Target, an iron chaperone from Bacillota: MYKNFEEYIFKIENEKIKEKLIKIFEWIEENYPMLDTRIAWNQPMFTHHGTFIIGFSFATSHISVAPEWNVIDIFREEIENSGYKTGKKIFRITLKDELPFGILKDILDFTIDDKKEILTFWKPQEKKEC

Starting antibody Fv, numbered sequentially along each chain: VH: EVQLVESGGGLVQPGGSLRLSCAASEFTVSDYNMSWVRQAPGKGLEWVSVIRLTLKIYYADSVKGRFTISRDNSKNTLYLQMNSLRAEDTGVYYCARLLKDAFWYWGQGTLVTVSS VL: DIQMTQSPSSLSASVGDRVTITCQASQDIGNKLNWYQQKPGKAPKLLIFDAKYLRTGVPSRFSASGSGTDFTFTISSLQPEDIATYYCHQSYSYPWTFGQGTRLEIK

The predicted pose of the binder on its target:
């Protein structure tokens, strides 16, 4: 398991992917200084008060952005209208894509507000009342 | 915590002018879409204006040409300049910060009364 | 301009009742419909956005559905603290417009 973001980034062989991911991480750190960083499940993640905010991974030709459950559904239209492909729980940034700072800002602002009172790593799922 | 505090309301005669201010704390105004919404006494909500982070500006038809939304980034403050005021402009004016074009954060409002 | 028509304009109900408020748009607005609660003397609060998503911290007795032109807001079991005026708001196109409001009272 990687120890930190620096070790994770150092092992990226594709220089274009590495450059894009560094730009994203620096932008988040500059604009969201309240967020902490951790490696979990061998992936870089940003947290707030120990709760998960957003995670990242990479492949040969794209970066995957993984917010919390349901966040992709909430933002799917905005993400796709901006030209990015979505999966069930992720969206992708390809080598040819612009960096989606507008979408990232909206997702981060939403998630930080949504989880401001959450103390667990994952947001609890909604429970039925009996 | 995000806070918005409106000020500058008061009593003014028809045809007069007022400038409303909305001081923001815990965020930078120029990084968000910001809006004014008003409410006449005993009446419903009416959207007034929005300034988008792209700097595009939109107004309700009832205020076009008379009201100007702007911001001062050095003071982290949103403004609404209201000219040629009419009795129907009377109401509480709220400043709001947007997310997904919904009004997520509201100030407490400032009262504008336009009366002879 | 898009007209938003709420029904009813006012409503009296008992604690524990199911309350339903409707909002009709004069043209198709997709899912760009938001619901706000305003208690007397206070600023409005966003409860529901994009027709159906509950903002965190809003009690689960609140819900909403709809798309296109017809939208529904529901309180499954009315509580005393739910006394307020409720507004729908379309964010589909400028000028953004609100419904006229529904004043909810306890019998």
């Amino acid at each position: 398991m990687y120890k930190n973001f620096e070790e994770y980034i150092f092992k990226i062989e594709n220089e274009k992917i590495k450059e894009k991911l560094i730009k994203i991480f620096e932008w988040i750190e500059e604009n969201y200084p309240m967020l902490d960083t951790r490696i979990a499940w061998n992936q870089p993640m940003f947290t707030h008060h120990g709760t998960f905010i957003i995670g990242f991974s990479f492949a040969t030709s794209h970066i995957s952005v993984a917010p919390e459950w349901n966040v992709i559904d909430i933002f799917r239209e905005e993400i796709e209208n901006s030209g990015y492909k979505t999966g069930k729980k992720i969206f992708r940034i390809t080598l040819k894509d612009e960096l989606p700072f507008g979408i990232l800002k909206d997702i981060l602002d939403f998630t930080i507000d949504d989880k401001k009172e959450i103390l667990t790593f994952w947001k609890p799922q909604e429970k039925k009342e009996c | 915590e995000v806070q918005l505090v409106e000020s500058g309301g008061g009593l003014v005669q028809p045809g007069g002018s007022l400038r409303l201010s909305c001081a923001a704390s815990e965020f930078t105004v120029s990084d968000y879409n910001m809006s004014w919404v008003r409410q006449a006494p005993g009446k419903g909500l009416e959207w007034v204006s929005v300034i988008r982070l792209t700097l595009k500006i939109y107004y309700a038809d009832s205020v076009k040409g008379r009201f100007t939304i702007s911001r001062d980034n050095s003071k982290n403050t949103l403004y609404l300049q209201m000219n040629s005021l009419r009795a129907e402009d009377t109401g509480v004016y709220y400043c709001a910060r947007l997310l997904k074009d919904a009004f997520w954060y509201w100030g407490q409002g400032t009262l504008v009364t336009v009366s002879s | 301009d898009i007209q938003m028509t709420q029904s009813p304009s006012s409503l009296s109900a008992s604690v524990g009742d199911r309350v339903t408020i409707t909002c009709q748009a004069s043209q198709d607005i997709g899912n760009k419909l938001n619901w706000y609660q305003q208690k007397p003397g206070k600023a409005p609060k966003l409860l529901i956005f994009d027709a159906k998503y509950l903002r965190t911290g809003v009690p689960s007795r609140f819900s909403a559905s709809g798309s296109g032109t017809d939208f529904t807001f529901t309180i499954s079991s009315l509580q005393p603290e739910d006394i307020a005026t409720y507004y729908c708001h379309q964010s589909y196109s400028y000028p953004w417009t609100f419904g006229q409001g529904t004043r909810l009272e306890i019998k």

The structures and effects described here are a model's predictions, plausible but untested by experiment.

## Mutant 1

With heavy-chain D31Y/Y105N and light-chain T56N, predicted binding is far weaker than for the starting design. Originally, the backbone of heavy-chain D31 (CDR-H1) hydrogen-bonds to target K105, heavy-chain Y105 (CDR-H3) to target D113, and light-chain T56 (CDR-L2) to target D114 and K123. The mutant has no reliable placement on the target. Losing the ring beside target D113 may matter, but the three mutations cannot be judged separately.

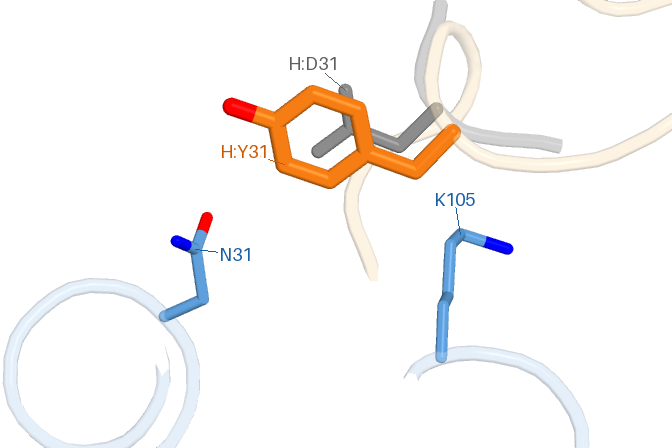
Heavy-chain D31Y overlaid on the earlier pose near target N31 and K105, with the old side chain gray, the new one orange and target residues blue. Throughout, dashed lines are the polar contacts of just the one model drawn; only those that persist from model to model count as bonds in the text.

## Mutant 2

Heavy-chain Y32V/L99M/Y105F is predicted to bind much worse, and its position is uncertain. In the working design, still the starting sequence, heavy-chain Y32 lies against target K105 and D109 and hydrogen-bonds to the latter. Heavy-chain L99 rests on target D106 and F110. Valine probably cannot span the gap to that helix, and flexible methionine may fit less snugly than leucine. The phenylalanine keeps the ring beside target D113.

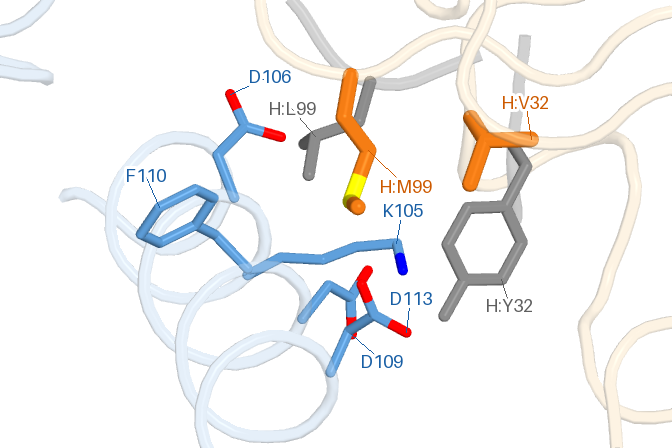
Heavy-chain L99M/Y32V with target K105, D106, D109, F110 and D113.

## Mutant 3

Combining heavy-chain Y32N/W104Y with light-chain Y53S gives a design far inferior by the score. All three mutations shrink an aromatic contact: heavy-chain Y32 on target K105 and D109, heavy-chain W104 (CDR-H3) on target F110 and D113, and light-chain Y53 (CDR-L2) on target I74. No dependable pose emerges, perhaps because too little surface remains buried.

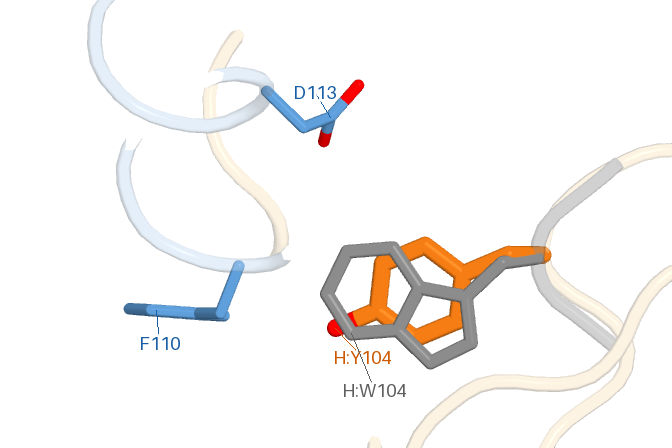
Heavy-chain W104Y overlaid on the earlier pose beside target F110 and D113.

## Mutant 4

Heavy-chain L53Y with light-chain Y53W is predicted to bind far better and becomes the working design. The leucine in CDR-H2 makes no lasting contact, whereas tyrosine reaches target K105, whose long hydrocarbon stem suits a ring. The light-chain tryptophan covers target D73 as well as I74. Either added contact could explain the gain.

Neighbors adjust too. Heavy-chain L99 leaves target F110 and gains D109 and D113, while heavy-chain Y105 adds a hydrogen bond to target K116. Heavy-chain Y32 loses its hydrogen bond to target D109, and light-chain R55 its salt bridge to target D113.

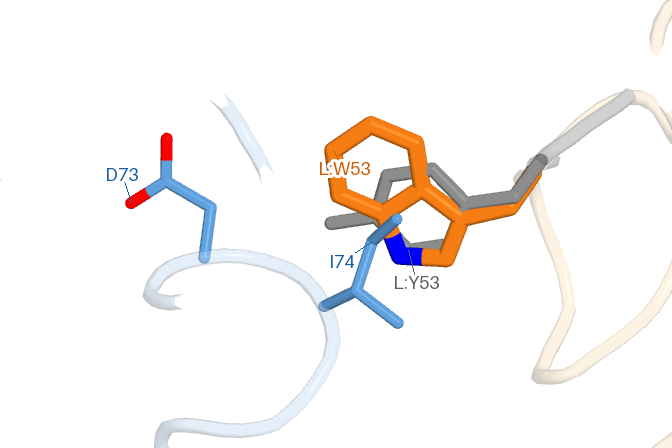
Light-chain Y53W with target D73 and I74.

## Mutant 5

Predicted binding is much weaker with heavy-chain K100A and light-chain F49Y, and the model cannot settle on a complex. The CDR-H3 lysine lays its stem across target I74 and F75 and forms a salt bridge with target E78. Alanine has neither that reach nor that charge. Light-chain F49, a framework residue, touches target I74 and F110, a nonpolar setting that may not welcome a hydroxyl.

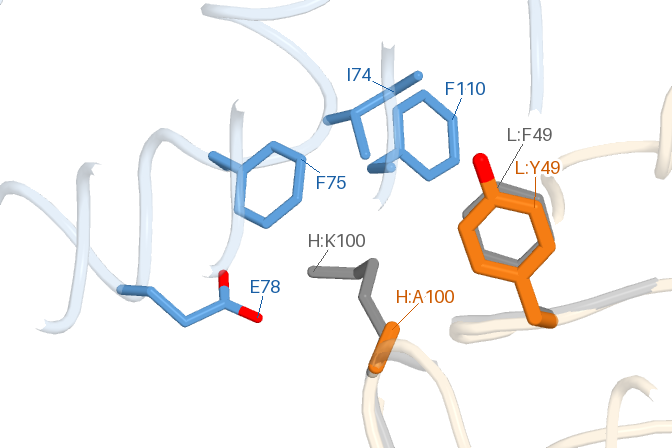
Heavy-chain K100A and light-chain F49Y overlaid on the earlier pose with target I74, F75, E78 and F110.

## Mutant 6

Light-chain F49Y/T56D scores far below the working design, with no trustworthy pose. The added hydroxyl again falls by target I74 and F110. Light-chain T56 hydrogen-bonds to target D114 and K123, and an aspartate there could be repelled by D114. Both mutants containing F49Y fare badly, though neither isolates it.

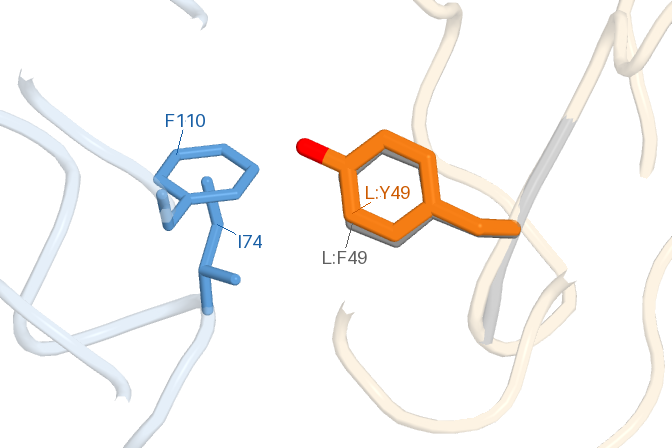
Light-chain F49Y overlaid on the earlier pose beside target I74 and F110.

## Mutant 7

Heavy-chain Y53L/W104R is predicted to bind far worse and cannot be placed reliably. Restoring leucine presumably gives up the ring's contact with target K105. Heavy-chain W104 now covers target F110 and hydrogen-bonds to target D113. Arginine could pair with that aspartate, but is probably a poor substitute for a broad ring against phenylalanine.

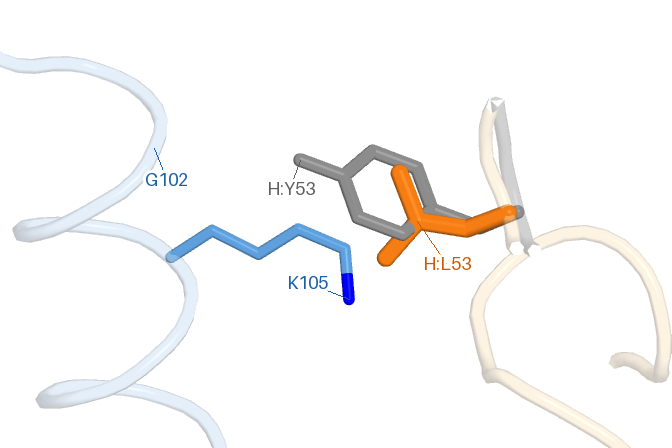
Heavy-chain Y53L overlaid on the earlier pose near target G102 and K105.

## Mutant 8

For heavy-chain Y32G/Y105L, predicted binding is far weaker and the pose is unresolved. Glycine removes the side chain resting on target D109 and may loosen CDR-H1. Heavy-chain Y105 lies against target D113 and hydrogen-bonds to it and to target K116. Leucine may lack the flat face needed to cover this spot.

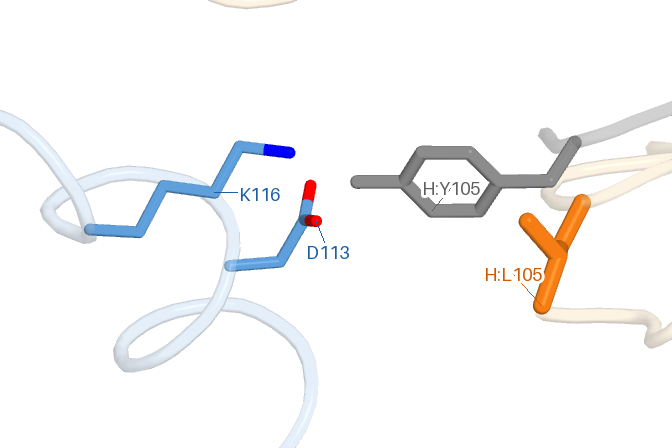
Heavy-chain Y105L with target D113 and K116.

## Mutant 9

Heavy-chain Y32F/Y53R with light-chain F49W is greatly inferior by the score, and no convincing complex forms. Phenylalanine leaves no polar group to offer target D109. Arginine brings positive charge toward target K105, and tryptophan may crowd the space by target I74 and F110. Any of these could be responsible.

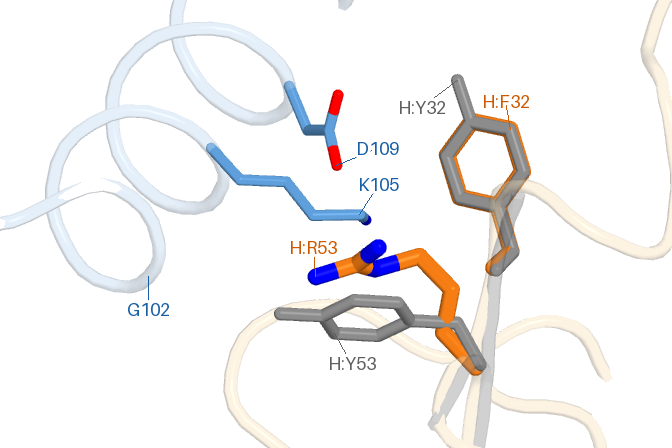
Heavy-chain Y53R/Y32F overlaid on the earlier pose with target G102, K105 and D109.

## Mutant 10

The pairing of heavy-chain Y53K and light-chain D50T is predicted to bind much worse, leaving the pose in doubt. Light-chain D50 (CDR-L2) sits near the like-charged target E78, so threonine might be expected to ease repulsion. Any such benefit is hidden, possibly because lysine replaces the ring on target K105 with a repelling charge.

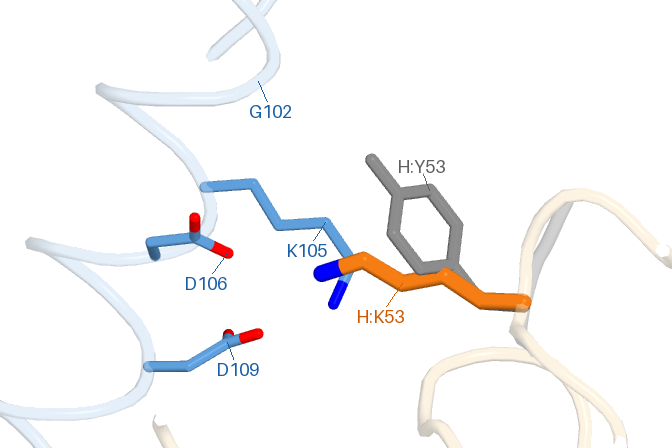
Heavy-chain Y53K overlaid on the earlier pose near target G102, K105, D106 and D109.

## Mutant 11

Light-chain F49T/W53N/T56S makes predicted binding far weaker, with no clear docking position. Light-chain F49 and W53 both touch target I74, and reach target F110 and D73 respectively. Small polar replacements probably leave this patch uncovered. Serine, the mildest change, retains a hydroxyl near target D114.

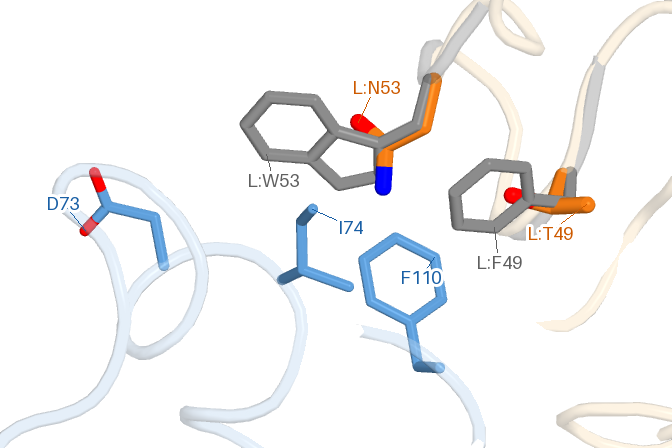
Light-chain W53N/F49T overlaid on the earlier pose with target D73, I74 and F110.

## Mutant 12

Heavy-chain W104R with light-chain F49M is predicted to bind far worse, and its placement is unreliable. Both original rings meet target F110, and the light-chain ring also meets target I74. Two flexible chains probably cannot reproduce that rigid aromatic cluster, even though methionine is hydrophobic.

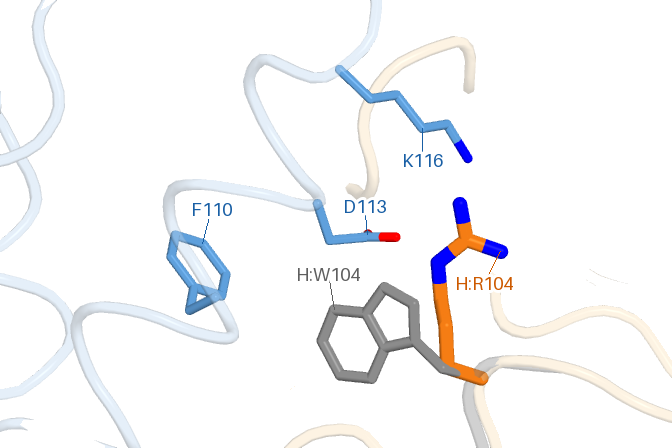
Heavy-chain W104R overlaid on the earlier pose with target F110, D113 and K116.

## Mutant 13

With heavy-chain T28S and light-chain W53Y, predicted binding is about unchanged, and the working design stays. Neither threonine nor serine at this CDR-H1 position makes steady contact. The light-chain tyrosine keeps target I74 but loses D73, so that extra contact seems dispensable. This points to heavy-chain L53Y as the main source of the gain in mutant 4.

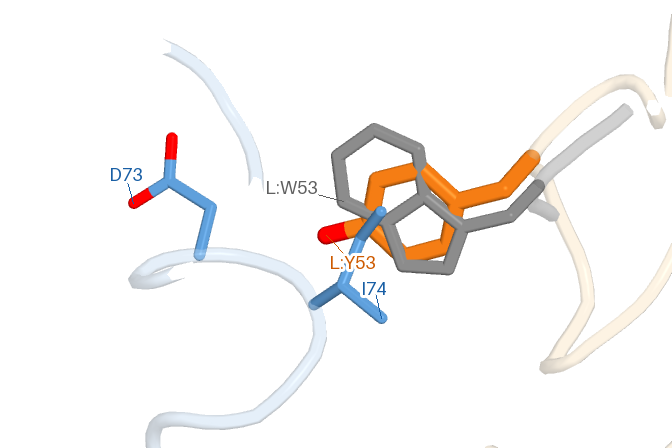
Light-chain W53Y with target D73 and I74.

## Mutant 14

Heavy-chain Y32R/Y105F with light-chain T56G is predicted to bind better and takes over as the working design. Where heavy-chain Y32 only rests on target D109, arginine forms a salt bridge with it and lies along target K105. Heavy-chain R97 also gains a salt bridge to target D109, and heavy-chain L99 trades target D113 for D106 and F110.

Heavy-chain F105 still leans on target D113 but lacks the hydrogen bonds to it and to target K116. Light-chain G56 bonds to target D114 through its backbone, without threonine's link to target K123. The new charge pairing plausibly outweighs these losses, although no mutation is tested alone. Since Y105F is tolerated here, it is the least likely cause of the drop in mutant 2.

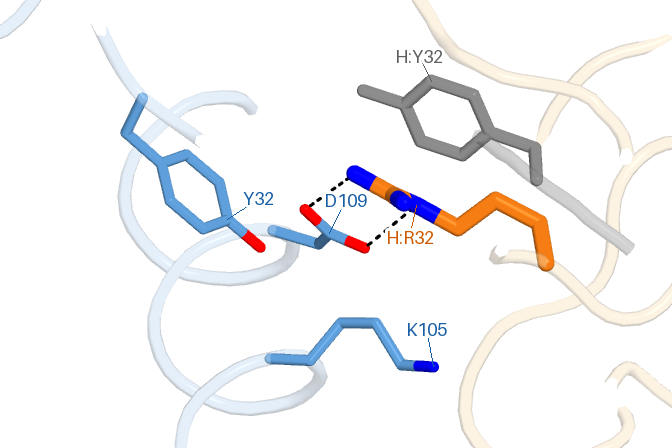
Heavy-chain Y32R with target Y32, K105 and D109.

## Mutant 15

Predicted binding is much weaker for heavy-chain D31S/Y53G/F105Y, which adopts a different pose. Heavy-chain D31 and Y53 both engage target K105 in the working design. Now the serine only grazes target E78, N81 and S82, and the glycine only N81. Heavy-chain residue 105 leaves target D113 for a faint contact with F110. Tyrosine served there before, so losing the hold on target K105 is the likelier cause.

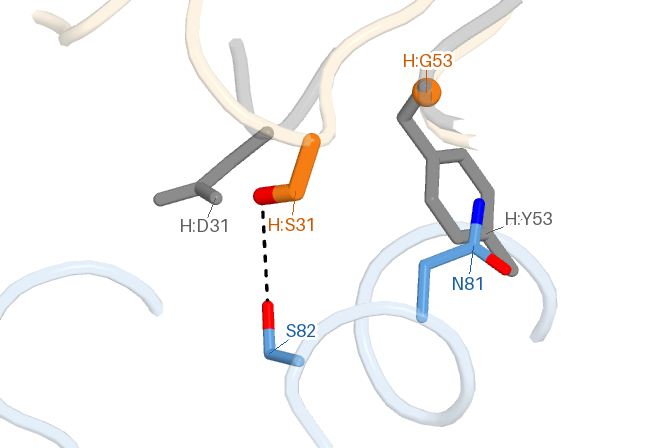
Heavy-chain D31S/Y53G near target N81 and S82, with the previous binder overlaid on the new pose.

## Mutant 16

Heavy-chain K100S/F105R is far inferior by the score and finds no well-defined pose. Serine is probably too short to replace the lysine's packing on target I74 and F75, its hydrogen bond to the I74 backbone or its salt bridge to target E78. Arginine complements target D113 in charge, but removes a ring and may be repelled by target K116.

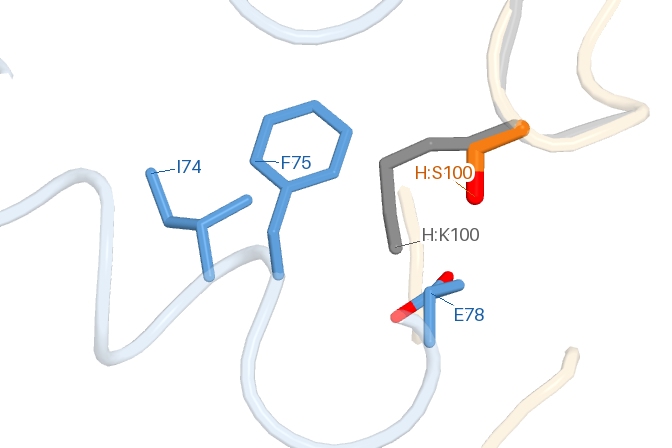
Heavy-chain K100S overlaid on the earlier pose with target I74, F75 and E78.

## Mutant 17

Heavy-chain L99Q with light-chain K32Y is predicted to bind far worse, again without a dependable pose. The leucine nestles against target D106, D109 and F110, where polar glutamine may be costly to bury. Light-chain K32 (CDR-L1) forms salt bridges with target E77 and E78, which neutral tyrosine cannot do.

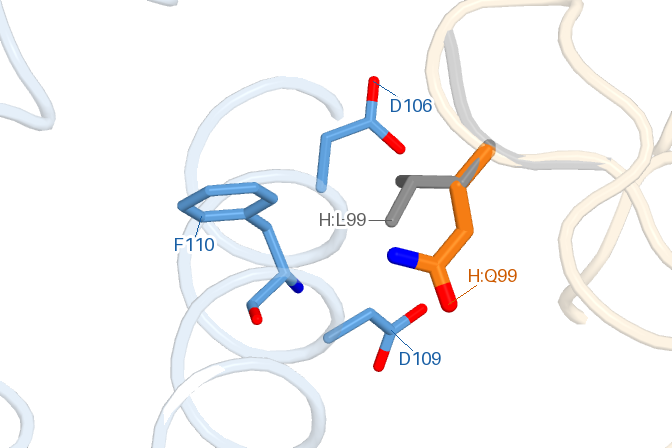
Heavy-chain L99Q overlaid on the earlier pose with target D106, D109 and F110.

## The final design and what the target wants

The best design is mutant 14, carrying heavy-chain Y32R/L53Y/Y105F and light-chain Y53W/T56G. Its interface is modelled with confidence, and it is predicted to bind far better than the start.

Final sequence: VH: EVQLVESGGGLVQPGGSLRLSCAASEFTVSDRNMSWVRQAPGKGLEWVSVIRYTLKIYYADSVKGRFTISRDNSKNTLYLQMNSLRAEDTGVYYCARLLKDAFWFWGQGTLVTVSS VL: DIQMTQSPSSLSASVGDRVTITCQASQDIGNKLNWYQQKPGKAPKLLIFDAKWLRGGVPSRFSASGSGTDFTFTISSLQPEDIATYYCHQSYSYPWTFGQGTRLEIK

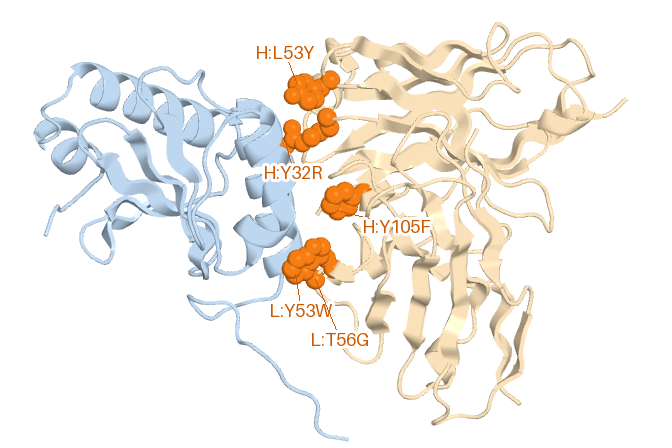
The whole final complex, with the target pale blue, the binder pale orange and side chains that differ from the start as orange spheres.

The predictions favor nonpolar cover for target I74 and F110, surrounded by positive charges that meet the acidic residues of the same two helices. The cover comes from heavy-chain L99 and W104, light-chain F49, and tyrosine or tryptophan at light-chain 53. Heavy-chain R32 and R97 pair with target D109, heavy-chain K100 with target E78, light-chain K32 with target E77 and E78, and light-chain R55 with target D113.

At the edges, the predictions favor tyrosine at heavy-chain 53 against target K105, which the backbone of heavy-chain D31 also holds. Heavy-chain 105 appears to need a ring, with the hydroxyl optional, and light-chain 56 can manage with glycine's backbone alone.

Because mutations come in groups, the cautions are inferences. The predictions argue against shortening heavy-chain 32 or 100, replacing heavy-chain L99 or light-chain F49, and removing the charge of light-chain K32. They also discourage putting an acid beside target D114, or exchanging the rings at heavy-chain 53, 104 and 105 for positive charges, however acidic the surrounding surface.